Student: What is the starting design, and how does it sit?

Tutor: It is an antibody Fv against a Bacteroidota polymerase nucleotidyl transferase domain-containing protein. Every structure and binding outcome here comes from computation, not experiment.

Student: These are the sequences I have.

Target: MIEKSIILGLILKIANSINPDKIFLIGSYASGNANNDSDIDLLVIKETKEPKYKRSIEIQRLLIGTKLPVDVVVYTNEEFEKEKNKNYSFVNVAIQDAQLMYERK

Starting Fv: VH: QVQLVQSGAEVKKPGSSVKVSCKVSGGSFKILSINWVRQAPGQGLEWMGRIFSFSGITNYAQKFQGRVTITADESTSTAYMELSSLRSEDTAVYYCARLISGTRGYIWGQGTMVTVSS VL: DIQMTQSPSSLSASVGDRVTITCQASQDISKFLNWYQHKPGKAPNLLISDASKLQTGVPSRFSGSGSGTHFTFTISSLQPEDIATYYCQHSDSSDYKTFGQGTKLEIK

Predicted starting complex, target first:
Amino acid sequence: MIEKSIILGLILKIANSINPDKIFLIGSYASGNANNDSDIDLLVIKETKEPKYKRSIEIQRLLIGTKLPVDVVVYTNEEFEKEKNKNYSFVNVAIQDAQLMYERK
Amino acid sequence: QVQLVQSGAEVKKPGSSVKVSCKVSGGSFKILSINWVRQAPGQGLEWMGRIFSFSGITNYAQKFQGRVTITADESTSTAYMELSSLRSEDTAVYYCARLISGTRGYIWGQGTMVTVSS
Amino acid sequence: DIQMTQSPSSLSASVGDRVTITCQASQDISKFLNWYQHKPGKAPNLLISDASKLQTGVPSRFSGSGSGTHFTFTISSLQPEDIATYYCQHSDSSDYKTFGQGTKLEIK
């Protein structure tokens, strides 16, 4: 299990580097069901013109040295708002137990 | 099973503050997300705000912004809601509620009656 | 802010009657609507989540339907223990939560 303080530090590192609108913790860490094999799952809200499959590359590059098991998905605000209202979409399901970890002022 | 136990009833004077506690027991001590909802006599349920326990980030209904403070203490597995500058219309039953995993529904505390009178 | 409007505000019916309560959202909320039963002196009780998903232990006489902006809650055969106030609620972990104003249900 990865300690809370490590996750919080990770969030700040990402926020300071890429300047997102929001970061949500999702998945088993967010629901309180994490175990030793669990990844840290992050949903990042950031304006970008990159296609979805490329958006996490910058963040993964930032995290290489940490050796933490982090999964990151990136949505724009428009995509997030559309998807959270679609029945059974990834965002719709993920947001149910999500923990807001960072929000730009 | 997760249970939410709230502090007892309170009688307060106008202009004072009240702090209601909500202890989370059973299962993991992770509070996760705690919401606060109230019901004034003859009125419906009214959402006041929430805290995301992991980050400590709070969201408040605009009506209560500036008067409500929601906190959590992981060492005691207890969340708190403090409402300041009390008025007679703040007389209500105050509930804490925690998300039921995998749903958009909540497990609720038993409620705390707060009466504001001179 | 999303506004939730319930109809009717109060309702009187006989044991065995079919009871219908509606909830209107000011915006499209997909299926993200809950129905709660609230009895005096007790905490609100979740009956239905996601517009139609009956919660464990809730009698099958309770049902819900709808999506978008219009939602319906039904008690197929009213029982004496169903006297309560019923609330619809929009819930979204990214936004604040909105309750309808409630429907007070009484037995004739």
């Amino acid at each position: 299990m990865i300690e809370k303080s490590i996750i919080l530090g990770l969030i700040l590192k990402i926020a300071n580097s890429i300047n997102p609108d929001k970061i949500f913790l999702i998945g088993s860490y967010a629901s309180g069901n994490a175990n030793n094999d669990s990844d840290i799952d992050l949903l990042v809200i950031k304006e970008t013109k990159e296609p979805k499959y490329k958006r996490s590359i910058e963040i993964q590059r930032l995290l290489i040295g940490t050796k933490l098991p982090v999964d990151v998905v990136v949505y724009t605000n428009e995509e997030f708002e559309k998807e959270k209202n679609k029945n059974y979409s990834f965002v719709n399901v993920a947001i149910q137990d999500a923990q807001l970890m960072y929000e730009r002022k | 099973q997760v249970q939410l136990v709230q502090s007892g009833a309170e009688v307060k004077k106008p202009g004072s503050s009240v702090k209601v506690s909500c202890k989370v027991s059973g299962g993991s001590f992770k509070i996760l997300s705690i919401n606060w909802v109230r019901q004034a006599p003859g009125q419906g349920l009214e959402w006041m705000g929430r805290i995301f326990s992991f980050s400590g980030i709070t969201n408040y209904a605009q009506k209560f912004q500036g008067r409500v403070t929601i906190t959590a203490d992981e060492s005691t597995s207890t969340a708190y809601m403090e409402l300041s500058s009390l008025r007679s219309e703040d007389t209500a039953v105050y509930y804490c509620a925690r998300l039921i995993s995998g749903t958009r529904g909540y497990i609720w505390g038993q409620g705390t009656m707060v009466t504001v009178s001179s | 802010d999303i506004q939730m409007t319930q109809s009717p505000s109060s309702l009187s019916a006989s044991v065995g009657d079919r009871v219908t309560i509606t909830c209107q959202a000011s915006q499209d909320i997909s299926k993200f609507l809950n129905w709660y039963q609230h009895k005096p002196g007790k905490a609100p009780n979740l009956l239905i989540s996601d517009a139609s998903k009956l919660q464990t232990g809730v009698p099958s006489r309770f049902s819900g339907s709808g999506s978008g902006t219009h939602f319906t809650f039904t008690i197929s055969s009213l029982q004496p223990e169903d006297i309560a106030t019923y609330y619809c609620q929009h819930s979204d972990s990214s936004d604040y939560k909105t309750f309808g104003q409630g429907t007070k249900l009484e037995i004739k």

Tutor: Numbering is sequential along each chain. Binder residues carry HC (heavy chain) or LC (light chain); all others are the target's. In CDR-H2, HC F52, F54, S55 and I57 cover the Q99–Y102 strand, while framework HC E74 pairs with K4. CDR-L1 and CDR-L3 face helical residues including K84, N85 and I95, with LC D92 and D95 both forming salt bridges to K84.

Student: What happens with LC F32D and LC D92T?

Tutor: Predicted binding is much weaker. The CDR-L1 ring's packing against N92 disappears, and threonine cannot keep the salt bridge to K84. Either loss could matter, and the starting design stays.

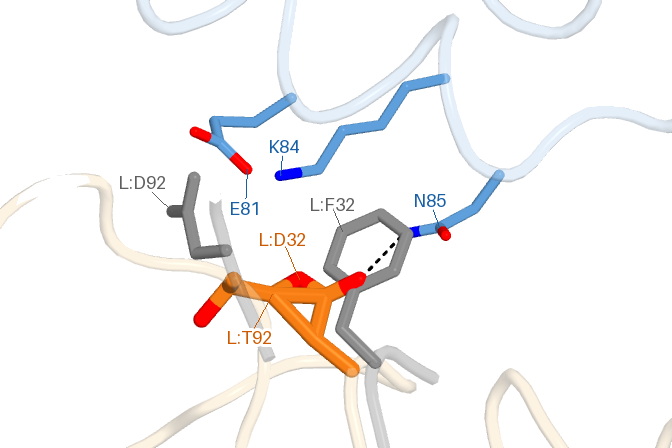
LC F32D and D92T near target E81, K84 and N85, old binder overlaid on the new pose, with old side chains gray, new ones orange and target residues blue. The close-ups each come from a single predicted structure, whose polar contacts are dashed; the description keeps to bonds found in a majority of the models.

Student: And HC I57L, HC L99S and LC S94G?

Tutor: Predicted affinity decreases. HC L57 keeps the same strand partners, and HC L99 had little contact to lose. Glycine gives up the hold of LC S94 on F80 and its hydrogen bond to K84, plausibly the main cost.

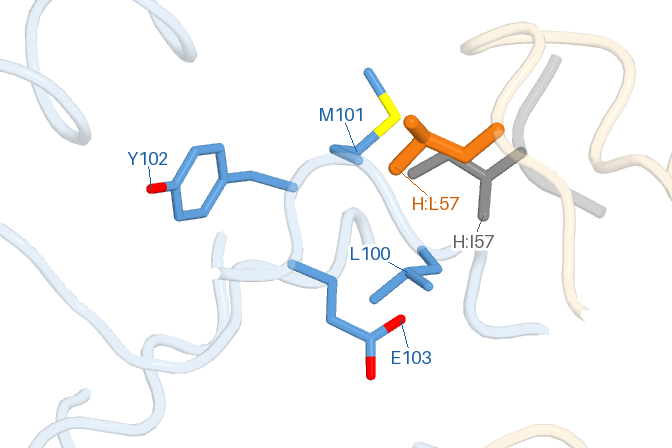
HC I57L beside target L100, M101 and Y102.

Student: How about HC F54Y with LC S30E?

Tutor: The pair is predicted to weaken binding. Tyrosine loses the packing against I7 and L8, and glutamate drops the hydrogen bond to N85's backbone. The salt bridge from LC D92 also goes, so the cause may be indirect.

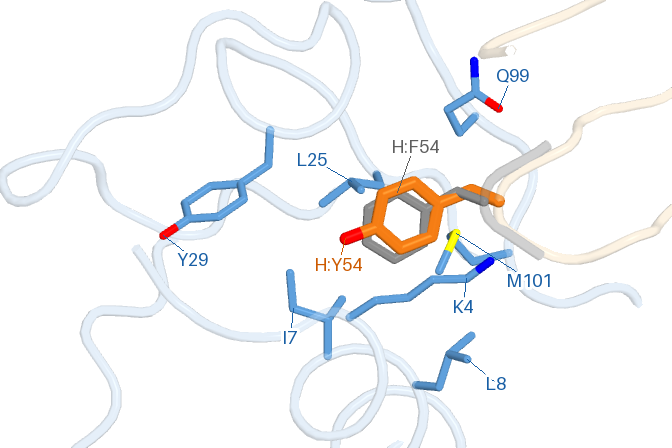
HC F54Y among target K4, I7, L8 and M101.

Student: What about HC K30L, HC I31D, HC F54L and LC S30G?

Tutor: This variant is more likely to bind, by the model, and becomes the best design so far. In CDR-H1, previously idle position HC 31 now meets G32 and bonds through its backbone to Q99. HC L54 keeps only K4 and M101. HC L30 and LC G30 make little contact, but LC D28 gains a backbone hydrogen bond to N85. The loops may settle better, though no single substitution can be credited.

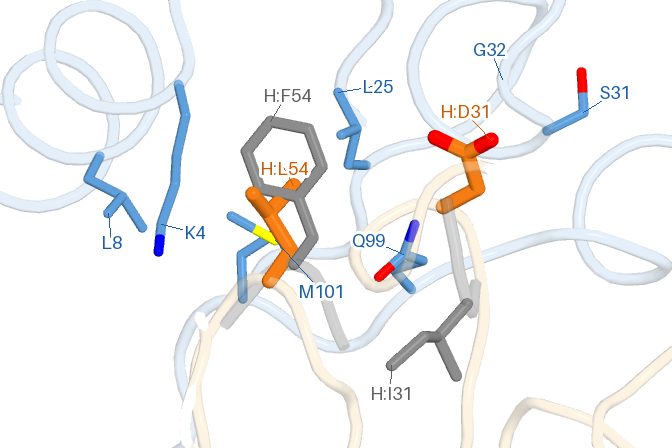
HC F54L and I31D with target K4, G32, Q99 and M101.

Student: What do LC F32W and LC S93E do?

Tutor: Predicted affinity increases, and both are carried forward. Where phenylalanine lay against K84 and I95, tryptophan spans N92, I95 and Q96 and hydrogen-bonds to N85 and K84's backbone. Its larger ring, with an NH donor, may outweigh the bonds LC S93 had made to the I95 and Q96 backbones.

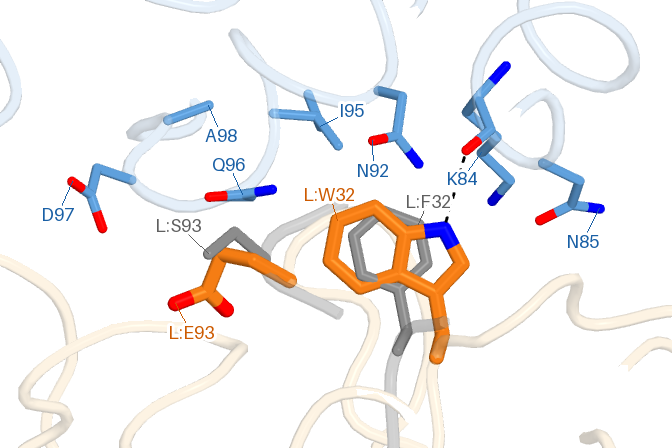
LC F32W and S93E near target K84, N85, N92, I95 and Q96.

Student: And HC G102K with LC D92Y?

Tutor: Predicted binding is far weaker, and the model cannot place the antibody reliably. Tyrosine removes a charge partner for K84, and lysine might crowd CDR-H3 near Q96 and D97, but both explanations are tentative.

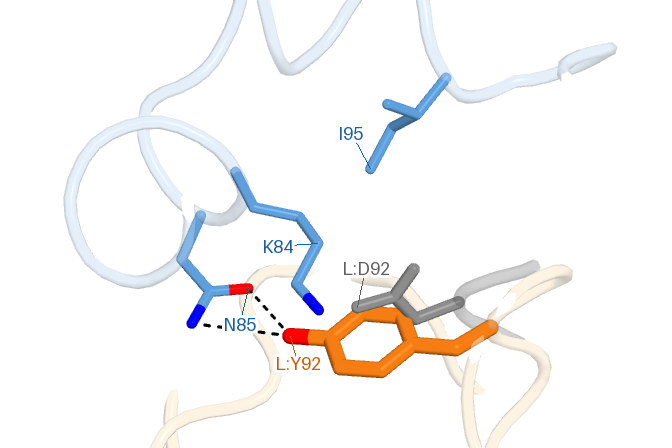
LC D92Y near target K84, N85 and I95.

Student: Suppose we combine HC L32R, LC D92Y and LC S94T?

Tutor: That is expected to reduce affinity. Arginine trades D97 for S31, tyrosine turns to N85 and Q96, and threonine keeps I95 but leaves F24, F80 and K84. Both salt bridges to K84 vanish, and the new hydrogen bonds apparently fail to compensate.

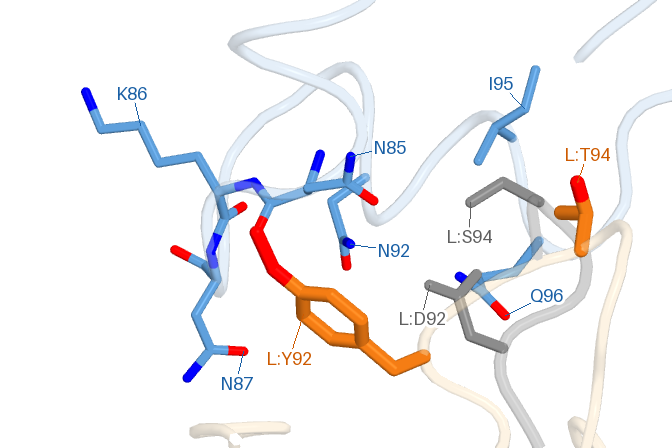
LC D92Y and S94T near target N85, I95 and Q96, old binder overlaid on the new pose.

Student: What of HC L30F, HC L32F, HC F52L and LC D28Y?

Tutor: Predicted affinity decreases sharply, and the antibody shifts. HC F30 still meets K4, but HC F32 loses D97, HC L52 loses Q99, and LC Y28 touches N85 without the hydrogen bond. HC S55 also releases the strand, suggesting that CDR-H2 has lost its seating.

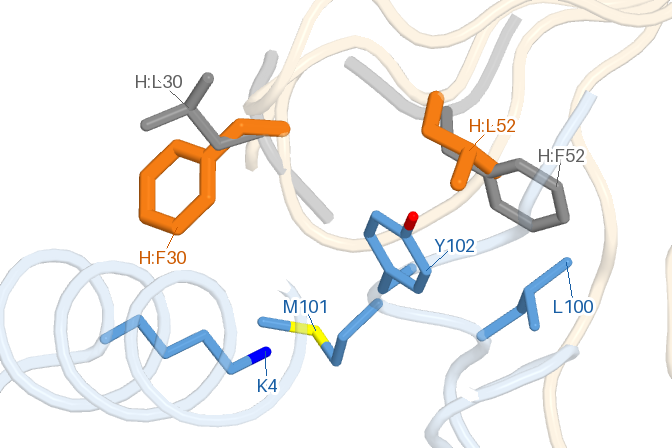
HC L30F and F52L with target K4, L100 and M101, old binder overlaid on the new pose.

Student: And HC F52L with just LC D95N?

Tutor: It is far less likely to bind, by the model. Neutral asparagine loses a salt bridge to K84, while leucine slides from Q99 toward Y102. Again the antibody shifts and HC S55 lets go, hinting that the phenylalanine ring positions this loop.

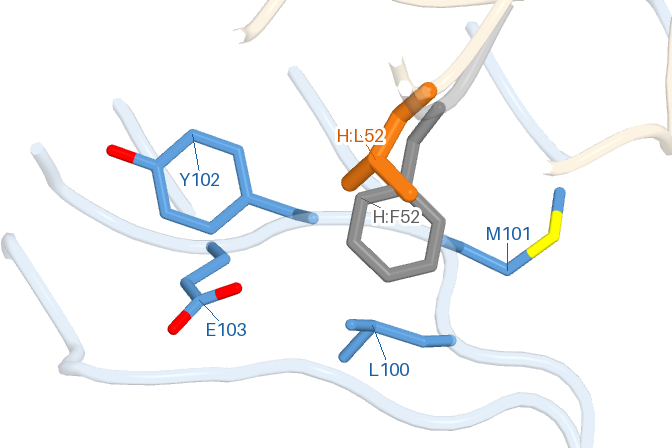
HC F52L beside target L100 and Y102, old binder overlaid on the new pose.

Student: How do HC T103N, LC D92Y and LC S94T fare?

Tutor: Predicted binding is much weaker. Position HC 103, in CDR-H3, stays off the target. Tyrosine rests against K84 without pairing with its charge, and threonine loses the contacts with F24, F80, K84 and I95. CDR-L3 seems dislodged.

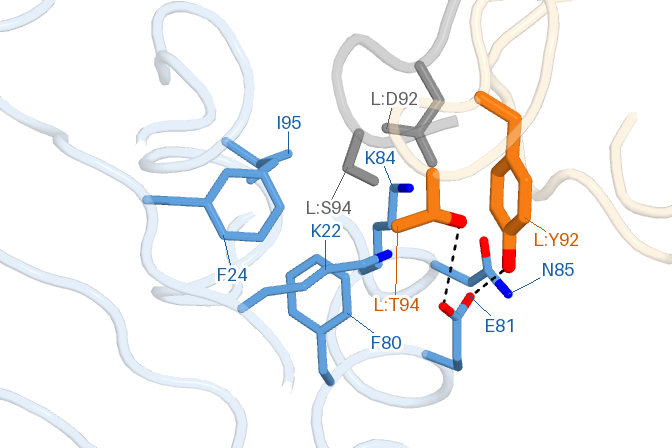
LC D92Y and S94T near target F24, F80, K84 and I95.

Student: What about HC T103N and LC S94T with LC D95S?

Tutor: These are predicted to strengthen binding, giving a new best design so far. With LC D92 present, threonine keeps all of serine's contacts, and its methyl may fit the hydrophobic patch more snugly. HC N103 only grazes Q96 and D97, and LC S95 surrenders a salt bridge, so the contacts don't fully explain the gain. Since the previous variant shares two substitutions, the difference lies in keeping LC D92, adding LC S95, or both.

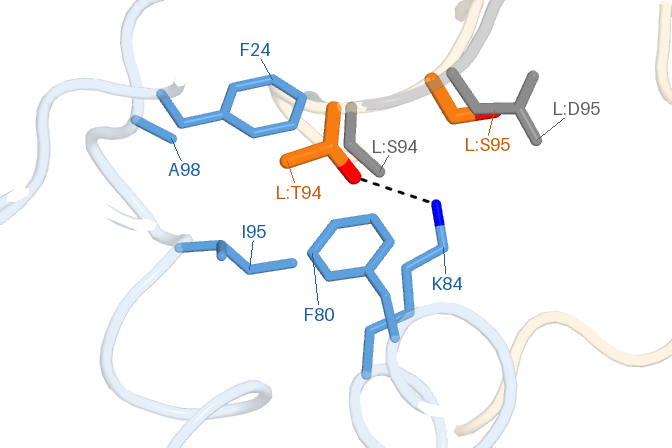
LC S94T and D95S near target F24, F80, K84 and I95.

Student: And LC G30R with LC T94Y?

Tutor: Expect a large reduction in affinity, going by the model. Arginine reaches N87, while tyrosine gains A98 but abandons F80 and K84. LC D28 and W32 lose hydrogen bonds too, so the added bulk may displace the light-chain loops.

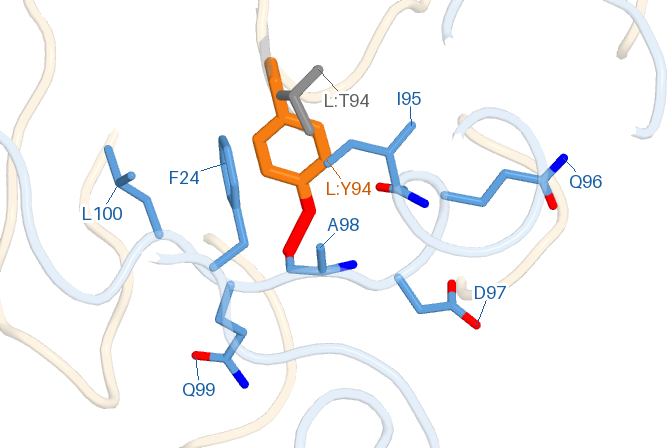
LC T94Y among target F24, I95 and A98.

Student: What comes of HC S55Y, HC S101E and LC D50T?

Tutor: Predicted affinity falls steeply, with no dependable placement. The serines had hydrogen-bonded to L100's backbone and to D97. Tyrosine may be too large for the first site, and glutamate could repel D97. LC D50, in CDR-L2, had only brushed Q96.

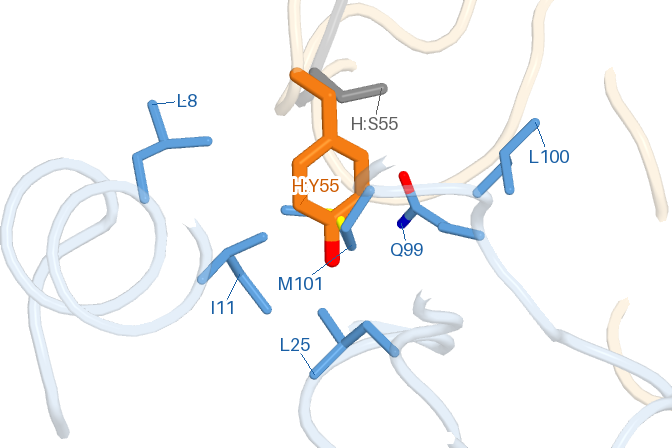
HC S55Y near target L100 and M101, the variant overlaid on the earlier pose.

Student: And HC L30Q, HC I57D and LC I29N?

Tutor: This variant is much less likely to bind, by the model, and its position is uncertain. HC L30 had bonded to Q99 through its backbone, and LC I29 was peripheral. Aspartate puts a charge where isoleucine covered L100, M101 and Y102, probably a poor match.

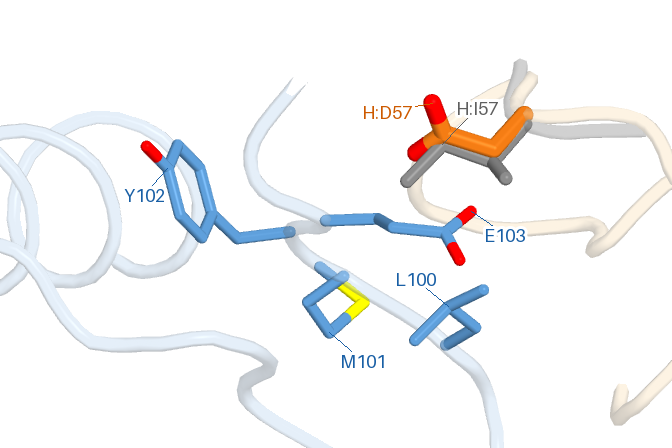
HC I57D by target L100, M101 and Y102, the variant overlaid on the earlier pose.

Student: What about HC F52V, HC L54Q, LC D50F and LC E93D?

Tutor: They are expected to reduce affinity greatly. Valine scarcely reaches L100, glutamine trades K4 for Q99, LC F50 only skims the target, and LC D93 loses A98. Thinner hydrophobic cover over the strand is one plausible cause.

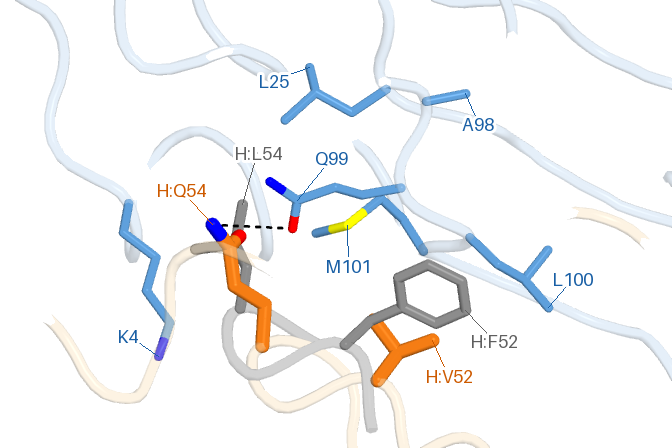
HC L54Q and F52V with target K4, Q99, L100 and M101.

Student: Which design comes out best overall?

Tutor: The one carrying HC K30L, I31D, F54L and T103N with LC S30G, F32W, S93E, S94T and D95S. Its predicted binding is far stronger than the starting design's, and its interface is modelled with confidence.

Final Fv: VH: QVQLVQSGAEVKKPGSSVKVSCKVSGGSFLDLSINWVRQAPGQGLEWMGRIFSLSGITNYAQKFQGRVTITADESTSTAYMELSSLRSEDTAVYYCARLISGNRGYIWGQGTMVTVSS VL: DIQMTQSPSSLSASVGDRVTITCQASQDIGKWLNWYQHKPGKAPNLLISDASKLQTGVPSRFSGSGSGTHFTFTISSLQPEDIATYYCQHSDETSYKTFGQGTKLEIK

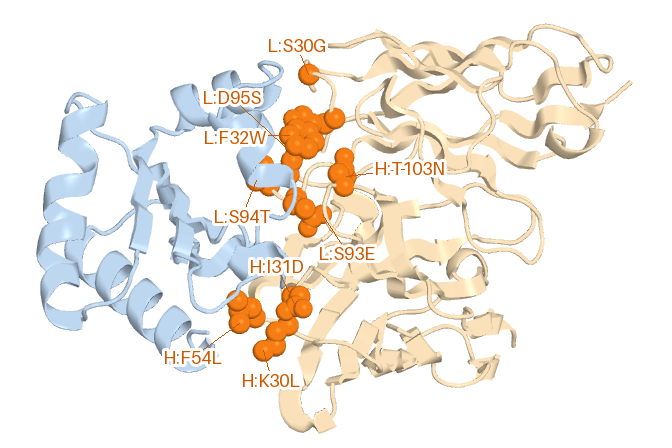
The final complex, target pale blue and binder pale orange, with side chains that differ from the start as orange spheres.

Student: So what does this target want?

Tutor: Along the Q99–Y102 strand, the predictions favor an aromatic ring at HC 52, hydrophobic side chains at HC 54 and 57, and a small hydrogen-bond donor at HC 55. HC E74 pairs with K4, and HC S101 and G102 bond to D97.

On the helical side, they favor tryptophan at LC 32, aspartate at LC 92 for K84, and a small hydroxyl-bearing residue at LC 94 against F24, F80 and I95. The second salt bridge, from LC 95, appears dispensable.

They argue against shrinking HC F52, neutralizing LC D92, placing charge at HC 57, or adding bulk at HC 55, HC 102 or LC 94. Because substitutions always came in groups, each preference remains an inference.